Mutating a minibinder against a bacterial anti-sigma factor antagonist

The binder covered a mostly helical surface of a bacterial anti-sigma factor antagonist, where glycines and alanines lay beside a hydrophobic patch and an acidic loop. All structures and binding outcomes here were computed rather than measured.

Target sequence: MDSNKFTEQELTGHISLITLGNMLDNYNAEQLVQAILRAQERDFKYIIIDCERLEFLSSAGVGAILGTIETSRESGGDIILCNLSGTIAHVLQVLDLHDFLTTAATRQEALAICGAKQGSPS

Starting binder, 74 residues: SNELFELFIEYMDEFFDYAIDFLLSKDEEDKEKAKEAKEKIMEIDEDKLDEKKKIFAKPHKKMAKFLFKRLEKH

Modelled complex:
């Protein structure tokens, strides 16, 4: 079974949820770029990337996020990583990206950052 | 085109390896090698790649430029 497969879900409030498999390697980084671009084209200004299963993050995987995040931020949204393992979080810290990227401990916290409760509830 | 894309990926991996090594060691030789890898990435003509690979390459060129700029601050 391919545990490396990721999924996409559309959540309320123009939030796209991408759940990664255990590796974000060069092969599926191409698929991740396409998934992010599709979400941006469909006006999902917030994209949550759930890393709970993620054990390996390649250069191409980092590039998929860094190369596309500006479009989300310019539309008033963001790309948010959640459920980072200590190992993956350390990789991002070594790359000096921990203060640039928006991260959340849990999916629930990532949803809160997307501002499901920001702005008027009406 | 597959050969060119494989080179793009190889230079991306080299760039990240040297960037990580520099950020851990602060050895300027590693930063210079990261710069060389970045330049190789930028020299690949994405117009010679098929459309899906071109769509991949453009964001990754942006990433390489961005990340190298952050290395220069160290």

From the binder's helix 1, F16, I20, L23 and L24 covered the patch around target V94 and L95, while D13 hydrogen-bonded to target S59. Binder helix 3 ran from target E30, across G63 and G67, to D96. Each trial began from the best design so far, called the parent.

1. The binder was altered by F16Y/P59Q, and its predicted grip loosened greatly. Binder F16 had rested against target S59, V62 and L95, and binder P59 against target G67 and T68. Both mutations added polar groups, but the model could not place the variant reliably, leaving the cause open.

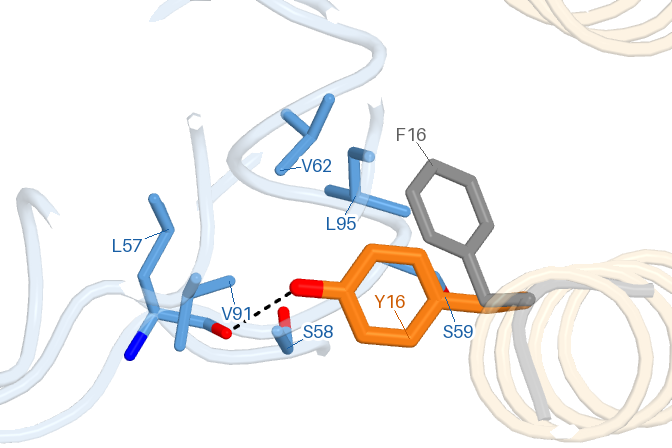
Binder F16Y, with the old side chain gray and the new one orange, near target S59, V62 and L95 in blue. The close-ups each come from a single predicted structure, whose polar contacts are dashed; the discussion ignores those that don't recur across predictions.

2. According to the prediction, F16V/P59H made the binder worse at holding the target. The shorter valine kept target S59 but lost V62 and L95, while the histidine added target L37. Binder K53 lost its salt bridge to target E30, and binder R70 gained one to target D99. Reduced hydrophobic cover may have hurt, though neither mutation was isolated.

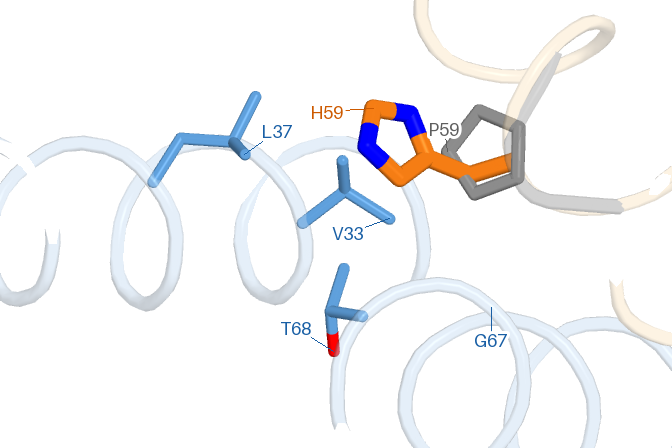
Binder P59H with target V33, L37, G67 and T68.

3. The binder bearing L24K/P59A underperformed the parent in predicted binding. Binder L24 had lain against target V94, which the charged lysine only grazed. The alanine made little contact with target G63, G67 and T68, and binder K53 again lost target E30. The starting design remained the parent.

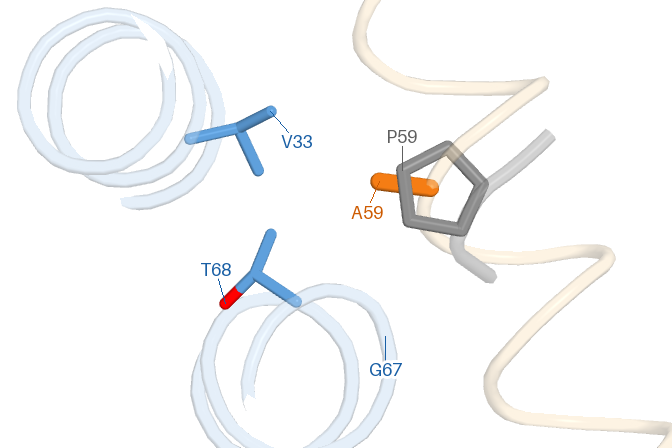
Binder P59A with target V33, G67 and T68.

4. With P59A/F66I made, recognition of the target was predicted to improve. This time the alanine settled against target V33 and G67, and the isoleucine kept the phenylalanine's partners, target L66 and F100. Binder L23, K62 and R70 gained target D96, G67 and D99 respectively, while binder I9 and K53 lost target N26 and E30. Smaller side chains may have let helix 3 reseat, but the credit belonged to the pair, and both were carried forward.

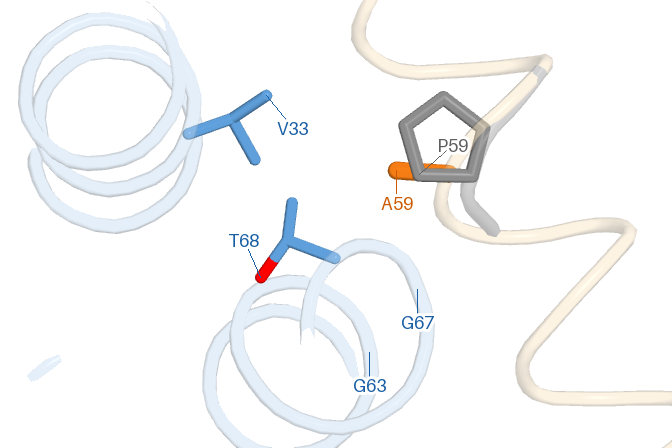
Binder P59A with target V33, G63, G67 and T68.

5. The F56R variant's modelled grip was looser than the new parent's. The phenylalanine had covered target A29, E30 and A60. Arginine hydrogen-bonded to target N26 but gave up A60, and binder A59 lost target V33. The new polar bonds apparently did not repay the lost nonpolar packing.

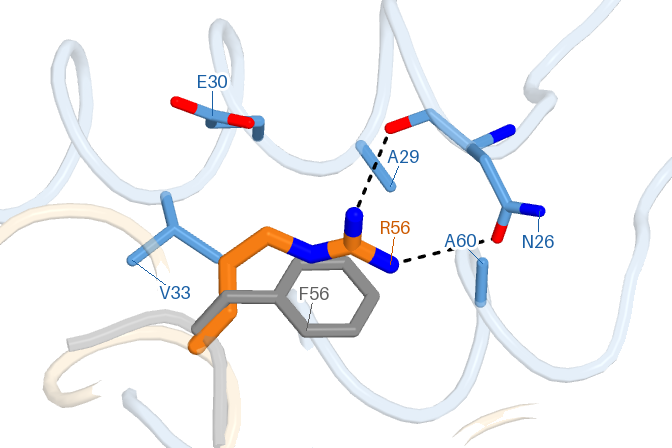
Binder F56R with target N26, A29, E30 and A60.

6. When I20Y/M63W was assessed, predicted binding fell far below the parent's. The tyrosine reached target V91 and V94 as well as L95, and the tryptophan kept the methionine's partners, target V62, G63 and L66. However, binder F16 lost target V62, and binder I66 lost target L66. One or both large rings may have displaced their neighbours.

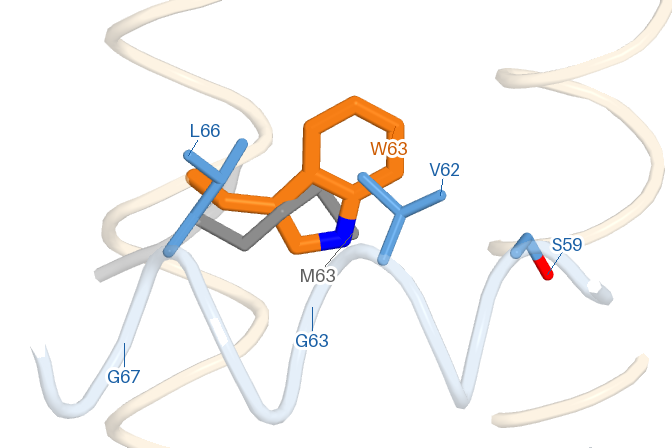
Binder M63W with target V62, G63 and L66.

7. The mutation A59Q loosened the computed grip sharply. Alanine had touched target V33 and G67, whereas glutamine met G67 and T68. Glycine has no side chain and lets another helix come close, so a long polar residue probably fitted poorly opposite it.

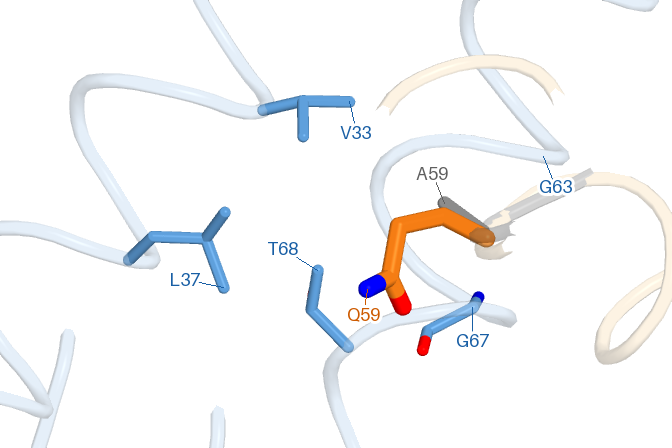
Binder A59Q with target V33, G67 and T68.

8. In the prediction, F16N/R70I left the binder far worse at holding the target. Asparagine replaced a ring that had covered target V62 and L95. Isoleucine could not reproduce the arginine's salt bridges to target D96 and D99. No dependable bound arrangement emerged to show which loss mattered more.

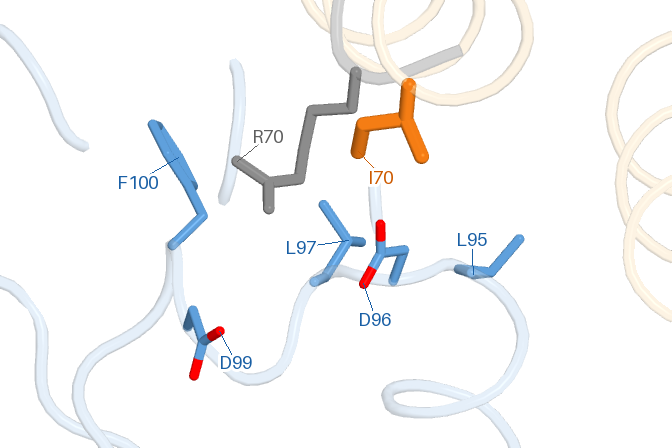
Binder R70I with target D96, D99 and F100.

9. The binder carrying F16Y/K73A was predicted to underperform the parent by a wide margin. The tyrosine kept the phenylalanine's contacts and added hydrogen bonds to the backbone of target S59 and G63. Binder position 73 had no stable contact before or after. The cost of burying a hydroxyl was a plausible cause, although an indirect effect of K73A could not be excluded.

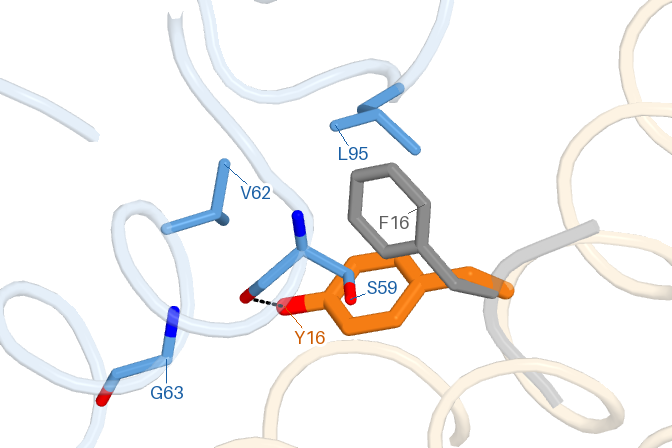
Binder F16Y with target S59, V62, G63 and L95.

10. Once D13N/F16Y was introduced, predicted recognition deteriorated severely. Binder D13, which had hydrogen-bonded to target S59, lost its charge, while the ring beside the same serine gained a hydroxyl. The modelled complex was too uncertain to interpret. Tyrosine at binder position 16 had now fared badly alongside three different mutations, which cast suspicion on it.

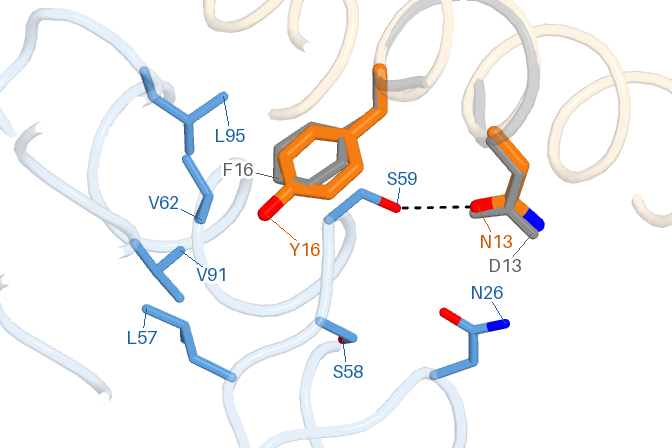
Binder D13N/F16Y with target N26, S59, V62 and L95.

11. The H60Y variant's predicted hold was weaker than before. The histidine had hydrogen-bonded to the backbone of target A60 and touched G63. Tyrosine kept these contacts and added target A64, but binder F56 lost target A60. The larger ring may have crowded this shallow surface.

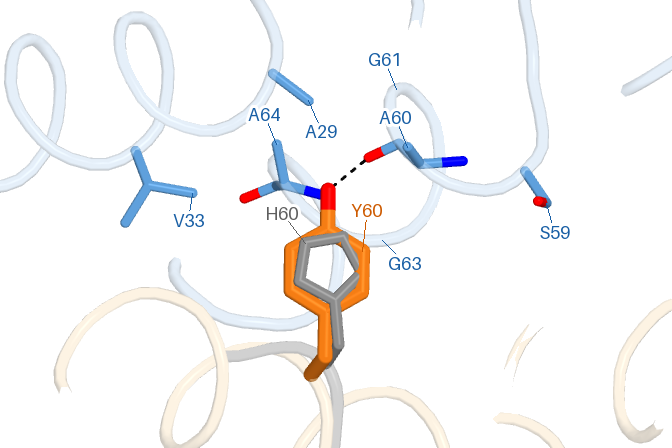
Binder H60Y with target A60, G63 and A64.

12. On assessment, F56N/A59H trailed the parent badly in computed binding. It removed the ring covering target A29, E30 and A60 and added bulk opposite target V33 and G67. The binder's placement was unreliable, but the outcome agreed with the single mutations in trials 5 and 7.

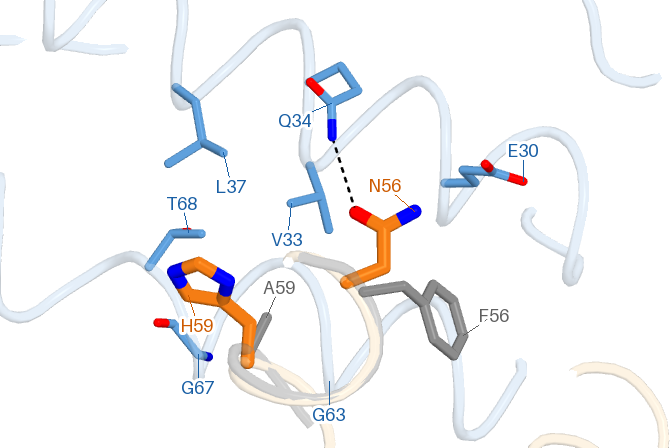
Binder F56N/A59H with target E30, V33, G67 and T68.

13. The binder was changed by F16V/K53H, and its predicted grip stayed about as it was. Valine again lost target V62 and L95. The histidine hydrogen-bonded to target E30, which the lysine had only brushed, and binder R70 gained target F100. These gains may have offset the loss, and the parent was kept.

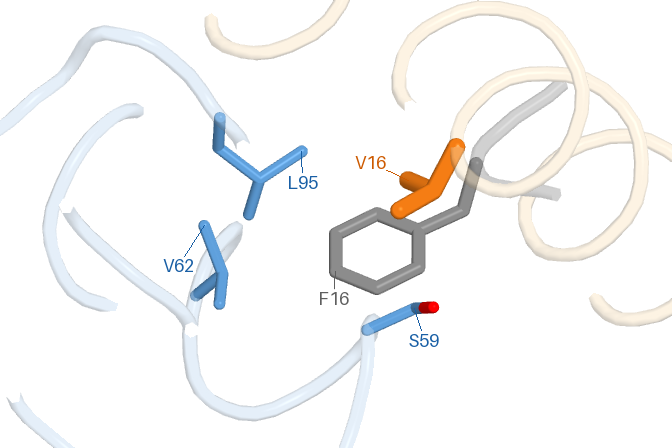
Binder F16V with target S59, V62 and L95.

14. According to the model, A59L made the binder worse at holding the target. Leucine kept target V33 and G67 and added T68. Binder H60 gained a hydrogen bond to the backbone of target A64, but binder I66 lost target L66. Since leucine is nonpolar, size itself seemed to be a problem here.

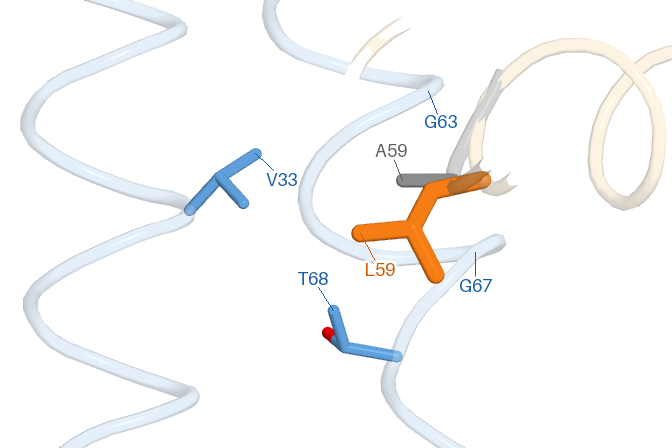
Binder A59L with target V33, G67 and T68.

15. The binder bearing F16L/R70Y fell far short of the parent in the prediction. Leucine offered target V62 and L95 a smaller hydrophobic group, and tyrosine removed the charge that had paired with target D96 and D99. The lost salt bridges were a reasonable suspect, but there was no trustworthy complex to check.

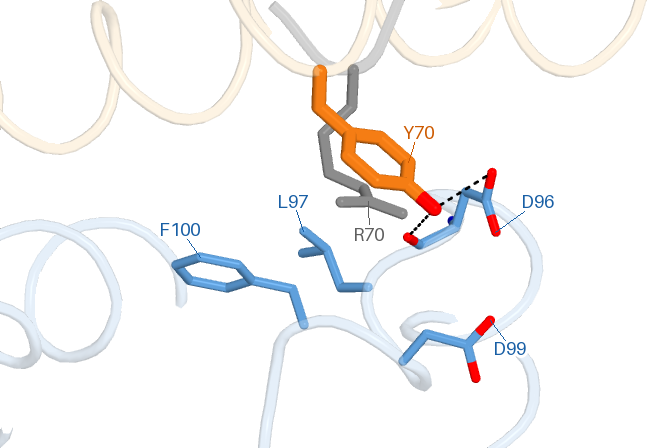
Binder R70Y with target D96, D99 and F100.

16. With I55R in place, recognition was expected to continue essentially unaltered. The isoleucine had only skimmed target V33, Q34 and L37. Arginine leaned on target L37, and the backbone of binder K52 hydrogen-bonded to target Q34. This peripheral position seemed to tolerate a charge, but the mutation was not retained.

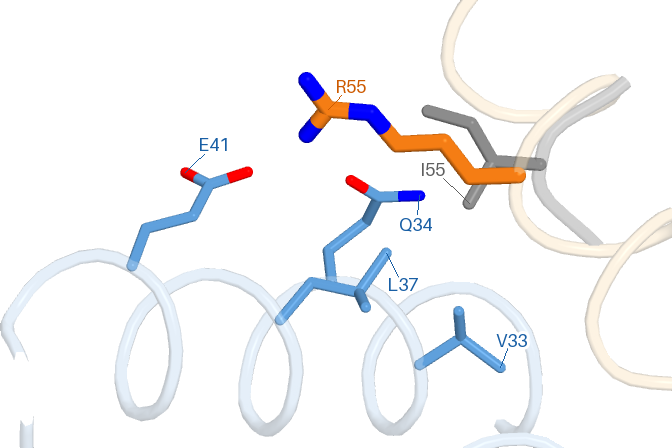
Binder I55R with target V33, Q34, L37 and E41.

17. The M63A variant's predicted grip was far tighter than before. Alanine kept the methionine's contacts with target G63 and L66 and gave up V62. Meanwhile, binder H60 came against target A64 and hydrogen-bonded to its backbone. Trimming the side chain opposite a glycine probably let helix 3 sit more snugly, and the mutation was kept.

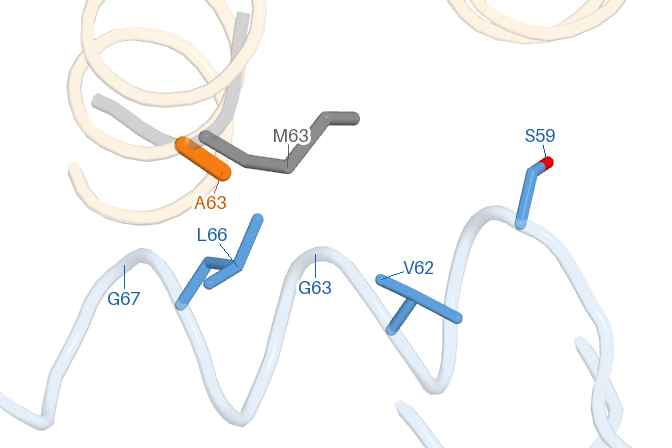
Binder M63A with target V62, G63 and L66.

The best design overall carried P59A/M63A/F66I. Its interface was modelled with confidence, and its predicted binding was far better than the starting design's.

Final sequence: SNELFELFIEYMDEFFDYAIDFLLSKDEEDKEKAKEAKEKIMEIDEDKLDEKKKIFAKAHKKAAKILFKRLEKH

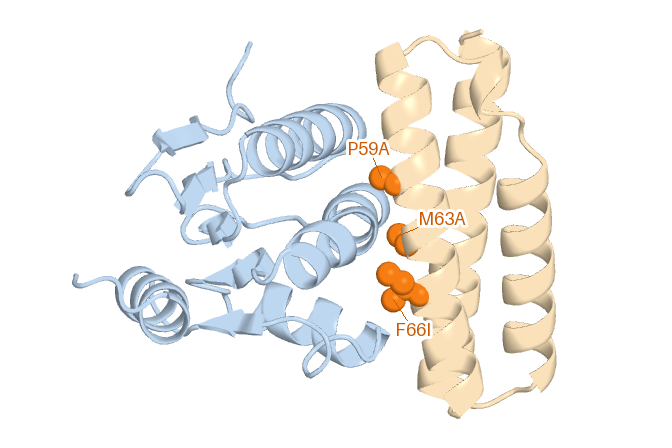
The whole final complex, with the target pale blue, the binder pale orange and the side chains that differ from the start as orange spheres.

Most clearly, the predictions favored small residues opposite target G63 and G67, namely alanine at binder positions 59 and 63. Around them, they favored phenylalanine at binder 56 over target A29 and A60, and histidine at binder 60 to bond with the target backbone. Isoleucine at binder 66 covered target L66 and F100, though it was never tested alone.

The evidence elsewhere came from paired mutations. It favored keeping hydrophobic F16, I20 and L24 on the binder against target V62, V94 and L95, and positively charged binder R70 beside target D96 and D99. The predictions argued against extra bulk at binder positions 59, 60 and 63, polar groups at 16 and 56, and loss of the charge at 70.